# Fitting an antibody to an ACT domain-containing protein

How does an antibody grip a surface where greasy side chains sit right beside charged ones? That was the problem posed by this site on an ACT domain-containing protein, a helix and its neighbouring loop. Covering hydrocarbon is generally favourable, but polar groups stripped of water need new partners.

Here is the target: MSHLIHIELDRLEGSLLRILGLVERRGFNIDGAELYDLGEDKRGLSLTVRPRDLSRSLDILGLQIDRLYGIKRLASDPRGQAAPSPTEPKAKINA

And here is the starting antibody Fv: VH: EVQLQQSGVELVRAGSSVKMSCKASGYTYTDSFMNWVKQRPGQGLEWIGYNEPLTGYVAYNEKFKGKTTLTVDKSSSTAYMQLRSLTSEDSAVYFCARSELTRSQRISIYWGQGTTLTVSS VL: DIQMTQIPSSLSASLGDRVSISCRASQDIEDYLNWYQQKPDGTIKLLIYFADRLSSGVPSRFSGSGSGTDYSLTISNLEQEDIATYFCQQWLLNPKTFGGGTKLEIK

Structure prediction before any mutation:
């Protein structure tokens, strides 16, 4: 099953390659990648990933991505869908 | 703070199926995974699998893959576990446990109270 | 699957004691190790995550240590409320796996 990850990254040298390398090192195939401009010196990256085998853990992948410098995982695609509001506490679950 | 309320005690016949629920209250936009765990009397804990409600992703412990089906109803914030072809070995307490992961690498894990399943011949 | 070996299986100690519980993984789990407390009424809560990080609301007399394959939980200044069964769990790889548990009693 594929899993979609949305990331905001700065324009620091190597930030894109660090994300892609991490995803592959943690045992996920990258089935799709879309890099786009977000303005204000930021880029967006949407990744479609699939675990290479049954032992690979999506909860770990998210935590590892969050450790990378100059990046921020997003809850959703920022390009025209309803993103979570900054002041919107709701009963969970989203998506 | 998230609270998990599990469905009540189940007494069922061997060979049948049962579907138990785990309703979450409280709210967060961080990553979350609803885990299910089995505990037989006097024995340790076995991880059954999890759903990621945001994406519908499911991972199973292979030991349980033919035995269980994990689903989620996003509109009611309720996760479900169905057990099929019940035998006495399925008699246990079943917990749901919701893990929430923040960008600051903080982890919260909230446990339900458990659902006791007794399978009779 | 990653096997978790937890020692001892049971432990008897006095109030105020310092006790330690050992958890060994069959391979490097990179500090993806949690400790849980199960009270006699069956309720479970997280004590320690990432091997050594204290969960919110947990008393500081609980501490975790270790790395690689060897981990421990230490309870200092043992109190009556600490009567429970303690489990370690790795969550690096699926299936997530637990140690066999340590039943703690106060004599």
């Amino acid at each position: 099953m594929s899993h979609l990850i949305h990331i905001e990254l700065d324009r620091l040298e190597g930030s894109l390659l660090r994300i892609l390398g991490l995803v592959e090192r943690r045992g996920f195939n990258i089935d799709g990648a879309e890099l786009y401009d977000l303005g204000e010196d930021k880029r967006g990256l949407s990744l479609t990933v699939r675990p290479r085998d049954l032992s690979r853990s999506l909860d770990i992948l998210g935590l590892q991505i969050d450790r990378l410098y100059g990046i921020k995982r997003l809850a959703s695609d920022p390009r025209g869908q309803a993103a979570p509001s900054p002041t919107e506490p709701k009963a969970k679950i989203n998506a | 703070e998230v609270q998990l309320q599990q469905s009540g005690v189940e007494l069922v016949r061997a060979g049948s199926s049962v579907k138990m629920s785990c309703k979450a209250s409280g709210y967060t936009y961080t990553d979350s995974f609803m885990n299910w765990v089995k505990q037989r009397p006097g024995q340790g804990l076995e991880w059954i699998g999890y759903n990621e409600p945001l994406t519908g992703y499911v991972a199973y412990n292979e030991k349980f893959k033919g035995k269980t089906t994990l689903t989620v109803d996003k509109s009611s914030s309720t996760a479900y576990m169905q057990l099929r072809s019940l035998t006495s070995e399925d008699s246990a307490v079943y917990f749901c446990a919701r893990s929430e992961l923040t960008r600051s690498q903080r982890i919260s894990i909230y446990w339900g109270q458990g659902t006791t399943l007794t399978v009779s011949s | 699957d990653i096997q978790m070996t937890q020692i001892p299986s049971s432990l008897s100690a006095s109030l105020g004691d310092r006790v330690s519980i050992s958890c060994r993984a069959s391979q490097d789990i990179e500090d993806y190790l949690n400790w849980y407390q199960q009270k006699p009424d069956g309720t479970i809560k997280l004590l320690i995550y990432f091997a050594d990080r204290l969960s919110s609301g947990v008393p500081s007399r609980f501490s975790g240590s270790g790395s690689g394959t060897d981990y421990s939980l230490t309870i200092s200044n043992l109190e009556q409320e600490d009567i429970a069964t303690y489990f370690c769990q790795q969550w690096l790889l699926n299936p997530k796996t637990f140690g066999g548990g340590t039943k703690l009693e106060i004599k």

Nothing was tested at the bench; every structure and every effect on binding was a computed prediction. HC and LC mark residues of the antibody's heavy and light chains, numbered sequentially along each, and unprefixed residues belong to the target. A script chose the swaps, and each mutant was compared with the best design so far, the incumbent.

## LC Y32D

We began in CDR-L1 with LC Y32D, which came out about level with the starting design in the prediction. The tyrosine had rested against I60 and hydrogen-bonded to Q64. Aspartate kept the I60 contact and formed a salt bridge with R26 as the antibody shifted. Perhaps one polar interaction paid for the other. The incumbent stayed.

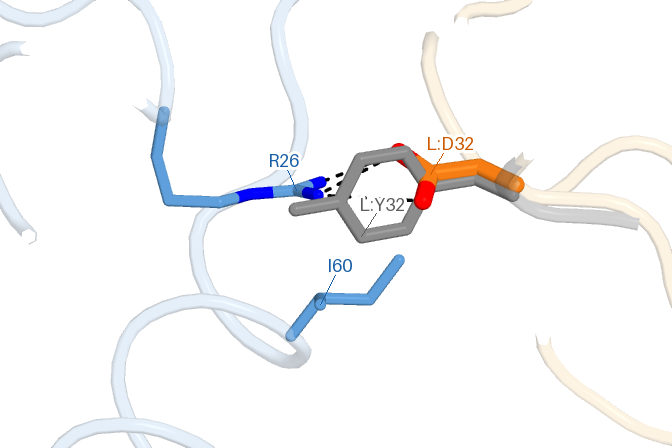
LC Y32D near R26 and I60, with the old binder laid onto the new pose, the old side chain gray, the new one orange and target residues blue. Each close-up shows one of several predicted models, with close polar atoms joined by dashes; some don't hold up in repeat predictions, and the text doesn't count them.

## HC R103Y

In CDR-H3, HC R103Y was predicted to weaken binding and was dropped. Arginine had lain against D66, K72 and R73, hydrogen-bonding to the R73 backbone. Tyrosine found no lasting partner, and the pose moved. A flexible cation probably suited the neighbourhood of acidic D66 better than a rigid, neutral ring.

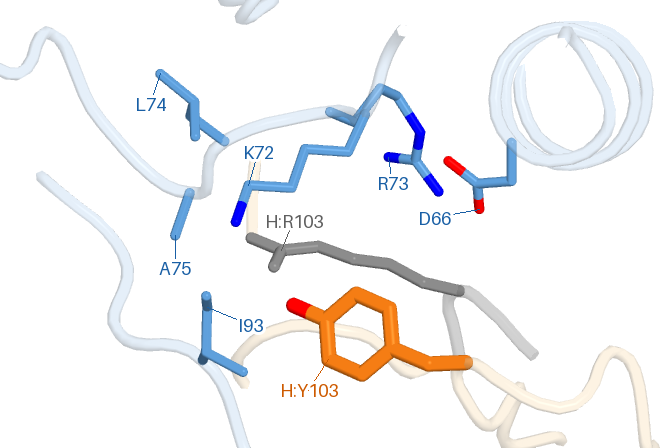
HC R103Y with target residues including D66, K72 and R73.

## LC Y32F and LC L93T

The mutant pairing LC Y32F with LC L93T came out far behind in the prediction. Beforehand, the tyrosine had engaged I60 and Q64, and the CDR-L3 leucine had leaned on S55. Afterwards, the antibody could not be placed reliably, leaving no new contacts to interpret. Neither swap could be blamed alone, and both were discarded.

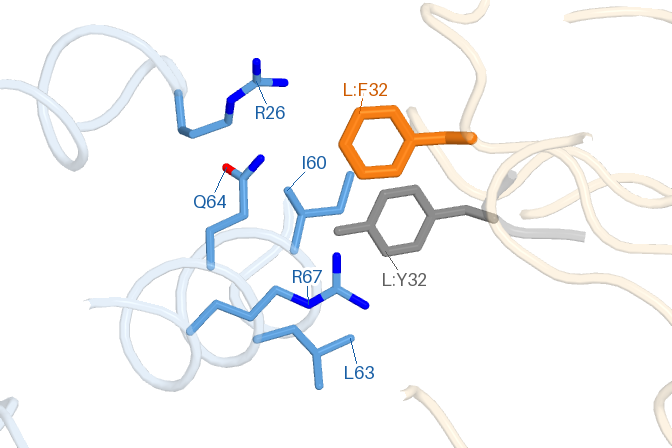
LC Y32F with R26, I60, L63, Q64 and R67.

## HC P53V and HC L101R

Together, HC P53V and HC L101R left predicted affinity essentially unchanged, and neither was kept. HC position 53, in CDR-H2, had no stable contact either way. In CDR-H3, leucine had touched D59 and L63, while arginine retained only L63, possibly using its hydrocarbon stem as a substitute.

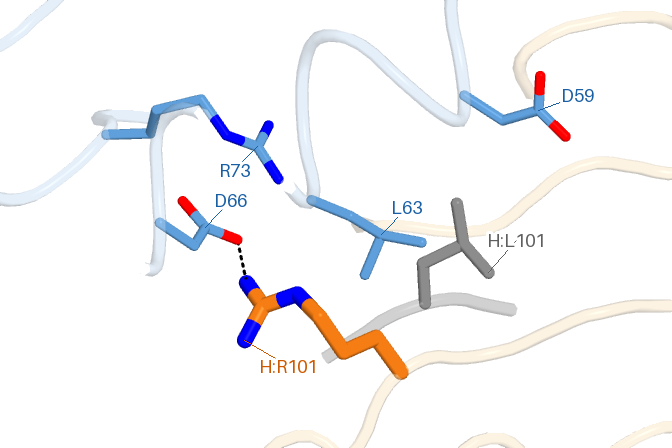
HC L101R with D59, L63, D66 and R73.

## HC Y50L

With HC Y50L, in CDR-H2, the antibody was predicted to bind more weakly, so tyrosine stayed. Leucine still met D59, but the pose changed. Despite new contacts elsewhere, HC R103 and HC Q105 lost their hydrogen bonds to the target backbone. The ring may have helped set the angle of approach.

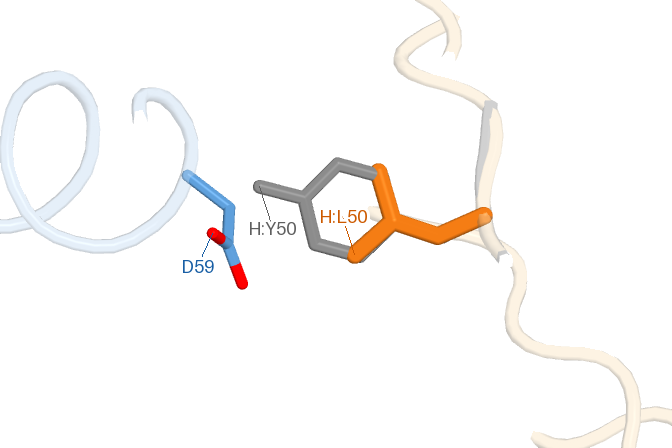
HC Y50L beside D59, with the old binder laid onto the new pose.

## LC L92V

The swap LC L92V made no clear difference to predicted binding and was not adopted. Both leucine and valine merely grazed R26, S57 and I60 from CDR-L3, so shortening this side chain presumably gave up little.

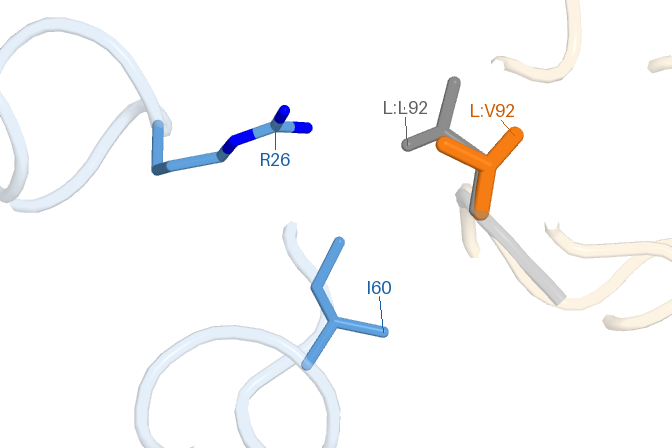
LC L92V near R26 and I60.

## HC L101M

HC L101M roughly tied with the incumbent in the prediction, and leucine remained. Like arginine before it, methionine held on to L63 and let go of D59. This suggested that several long side chains could supply the hydrocarbon that L63 needed.

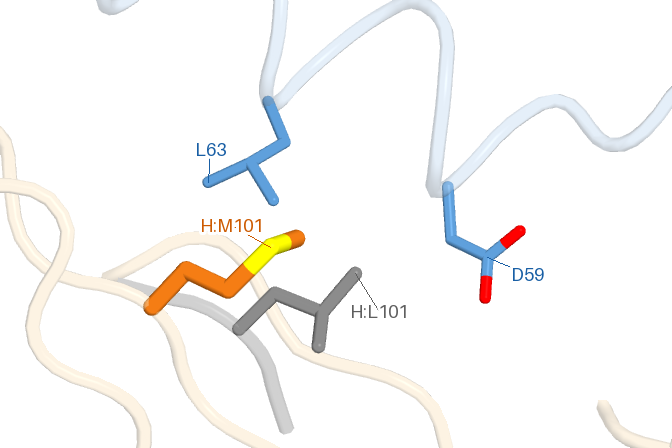
HC L101M beside D59 and L63.

## HC T102S

Removing a methyl group from CDR-H3 with HC T102S was expected to enhance affinity, and this mutant became the incumbent. Serine, like threonine, only brushed L63 and D66, but nearby HC I107 now settled against L63. Losing the branch may have let the loop fit better around that hydrophobic side chain.

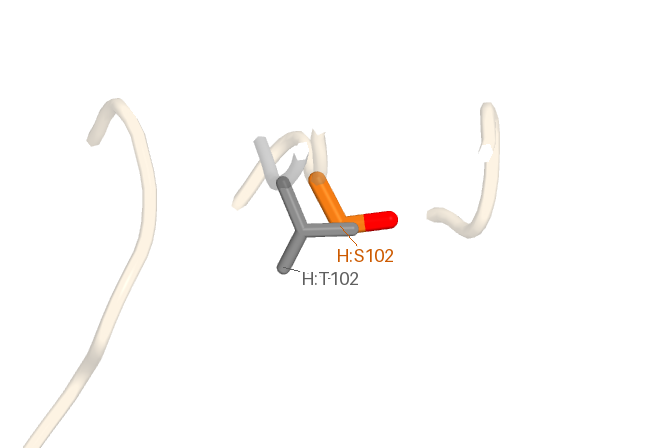
HC T102S, with no target residue close enough to draw.

## HC T28S and HC S32T

The CDR-H1 swaps HC T28S and HC S32T came out ahead in the prediction and were both carried forward. Neither position engaged the target steadily, before or after. Elsewhere, HC Y50 gained a hydrogen bond to the D59 backbone, LC F50 reached L63, and the LC L92 backbone bonded to S57, while HC L101 left D59 and HC I107 left L63. The benefit seemed indirect and could not be assigned to either swap.

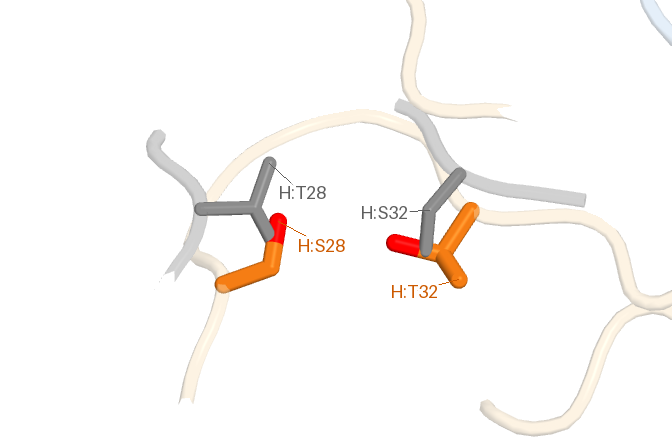
HC T28S and HC S32T, with no target residue near enough to show.

## HC G56L and LC F50M

Combining HC G56L with LC F50M was expected to reduce affinity, and the pair was set aside. The CDR-H2 glycine had skimmed M1, whereas leucine made no persistent contact. In CDR-L2, phenylalanine had covered L63 and R67, but methionine scarcely reached R67. The LC L92 bond to S57 also disappeared. The cost could have come from losing glycine's flexibility, the ring, or both.

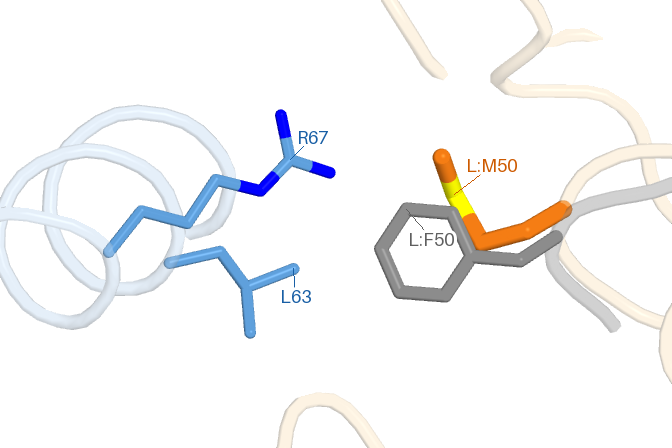
LC F50M beside L63 and R67.

## LC L92N

LC L92N was predicted to weaken binding greatly and was rejected. Leucine's backbone had hydrogen-bonded to S57; asparagine bonded to R26 instead, through both backbone and side chain. Since valine had been tolerated earlier, a polar side chain may have drawn the loop toward a less useful partner. New hydrogen bonds, notice, did not guarantee a gain.

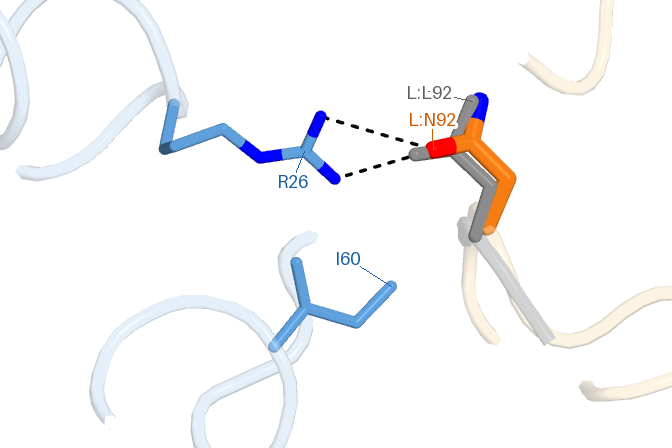
LC L92N near R26 and I60, with the old binder laid onto the new pose.

## HC G56A and HC Y57G

A mutant carrying HC G56A and HC Y57G fell far behind in the prediction and went no further. The tyrosine had lain across M1 and L58, with the glycine just reaching M1. Neither replacement held the target, the pose moved, and HC Y50 lost its hydrogen bonds to D59. Removing the ring from a hydrophobic patch was a plausible cause, though that swap was never tried alone.

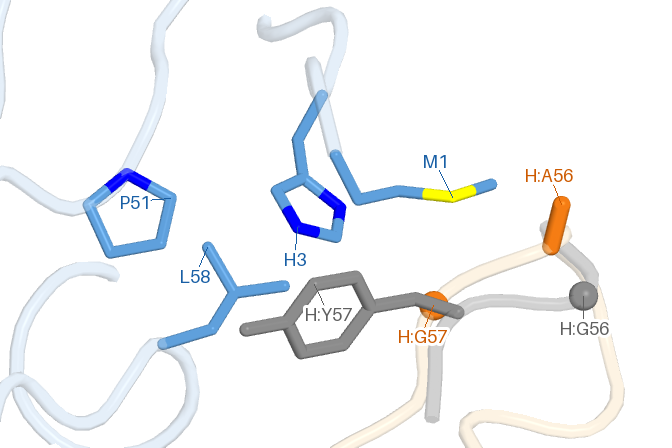
HC Y57G and HC G56A with M1, H3, P51 and L58.

## LC Y32Q and LC K96L

With LC Y32Q and LC K96L, the antibody was predicted to bind far more weakly, and the incumbent stood. Tyrosine had contacted I60 and Q64, while the CDR-L3 lysine had hydrogen-bonded to S57 and formed a salt bridge with D59. No trustworthy pose emerged for the mutant. Leucine could offer D59 no countercharge, which may have mattered, but the two effects could not be separated.

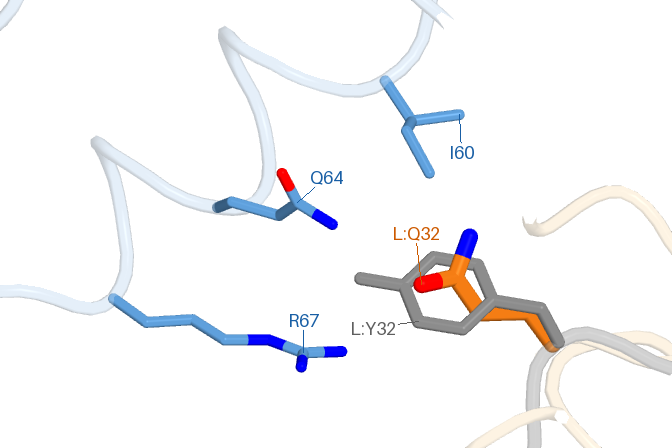
LC Y32Q with I60, Q64 and R67, the mutant laid onto the earlier design's pose.

## LC W91F

Back in CDR-L3, LC W91F was predicted to strengthen binding, giving us a new incumbent. Tryptophan had spanned I60 and L63. Phenylalanine kept only I60, while LC Y32 gained close contact with Q64. The smaller ring perhaps let its neighbours sit more snugly against the helix.

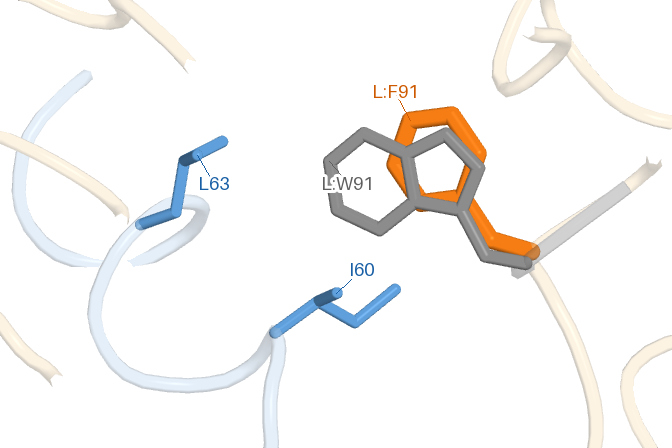
LC W91F beside I60 and L63.

## HC R103G

HC R103G was expected to reduce affinity sharply, so arginine stayed. It had pressed against D66 and R73, despite the latter's like charge. Glycine held neither, and HC Q105 also lost its hydrogen bond to R67. Taken with the tyrosine mutant, this suggested that arginine's reach and charge helped anchor CDR-H3.

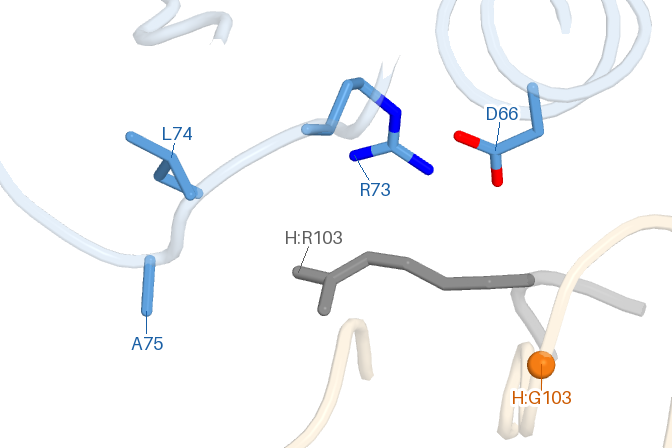
HC R103G with D66, R73, L74 and A75.

## LC F50L

Predicted binding hardly moved with LC F50L, and the swap was not retained. Phenylalanine had rested on L63 and R67, which leucine only skimmed. Those ring contacts therefore looked dispensable here, a reason for caution in blaming methionine for the earlier double mutant's result.

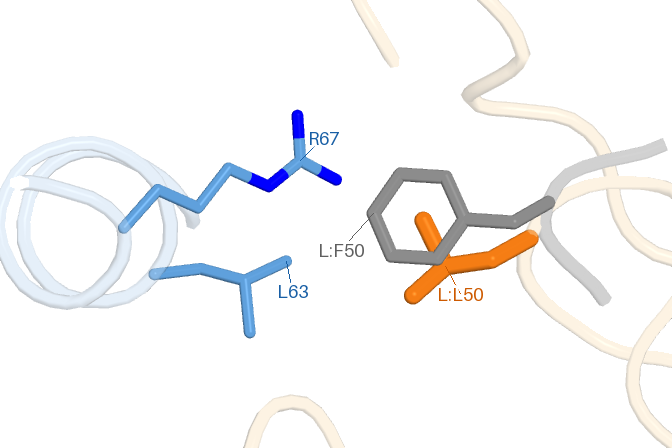
LC F50L beside L63 and R67.

## LC N94S

The CDR-L3 mutant LC N94S came out far behind in the prediction and was discarded. Serine preserved the contact with S55, including the bond between backbones, but lost asparagine's hydrogen bonds to the R56 backbone and to S57. The pose shifted too. A short hydroxyl apparently could not bridge this target loop as the amide had.

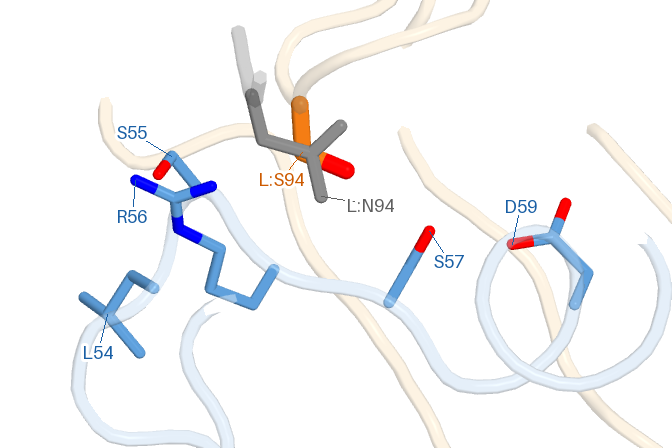
LC N94S with L54, S55, R56, S57 and D59.

## HC F33Q

In CDR-H1, HC F33Q was predicted to bind much more weakly, and phenylalanine was kept. Both residues lay against D59, and glutamine even added a hydrogen bond to it. However, HC Y50 lost its packing and backbone bond there, and HC L101 left I60. The ring may have braced its neighbours in a way that a flexible amide could not.

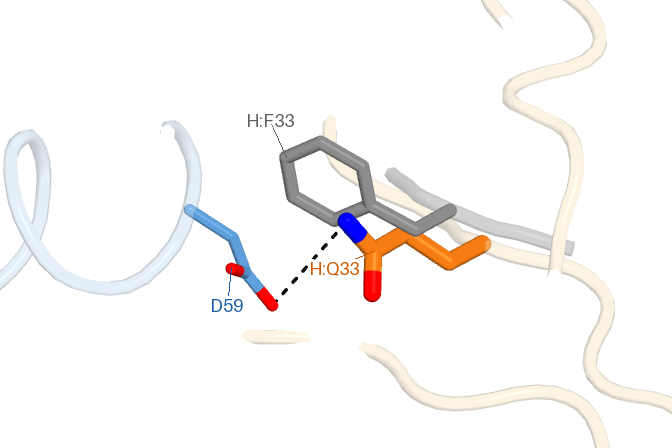
HC F33Q beside D59.

## The resulting design

The best design overall carried HC T28S, HC S32T, HC T102S and LC W91F, and it was predicted to bind far more tightly than the start, with a confidently modelled interface.

Here is its sequence: VH: EVQLQQSGVELVRAGSSVKMSCKASGYSYTDTFMNWVKQRPGQGLEWIGYNEPLTGYVAYNEKFKGKTTLTVDKSSSTAYMQLRSLTSEDSAVYFCARSELSRSQRISIYWGQGTTLTVSS VL: DIQMTQIPSSLSASLGDRVSISCRASQDIEDYLNWYQQKPDGTIKLLIYFADRLSSGVPSRFSGSGSGTDYSLTISNLEQEDIATYFCQQFLLNPKTFGGGTKLEIK

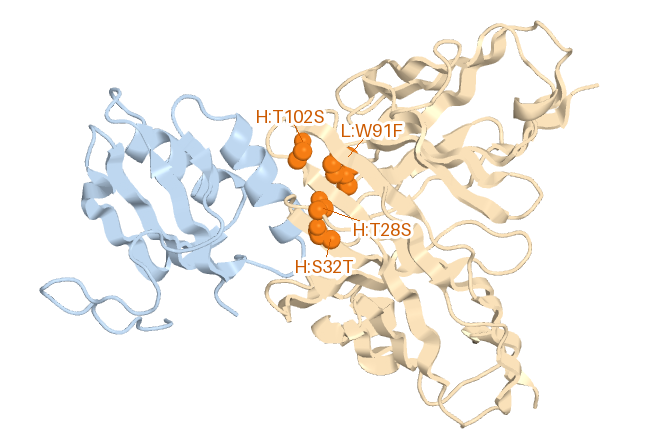
The whole final complex, with the target pale blue, the binder pale orange and side chains that differ from the start as orange spheres.

## What this target wanted

So what did the predictions favor? Around D59, they favored aromatic rings at HC F33 and HC Y50, with LC K96 supplying a countercharge. Over I60 and L63, they favored hydrophobic cover, with phenylalanine preferred to tryptophan at LC position 91 and some latitude at HC L101 and LC F50. Along the loop from S55 to S57, they favored the amide of LC N94, and near D66, the long, charged HC R103.

The modelled interface also included HC Y57 over M1 and L58, HC Q105 and LC Y32 bonding to the helix, and salt bridges from HC D31 to R73 and LC E30 to R26. The case for these was less direct, as it was for LC K96, and LC Y32 tolerated aspartate.

The changes to avoid were replacing the rings beside D59, giving up HC R103, shortening LC N94, and putting asparagine at LC position 92. The predicted gains came from conservative swaps that left those anchors in place and seemed to refine the fit around them.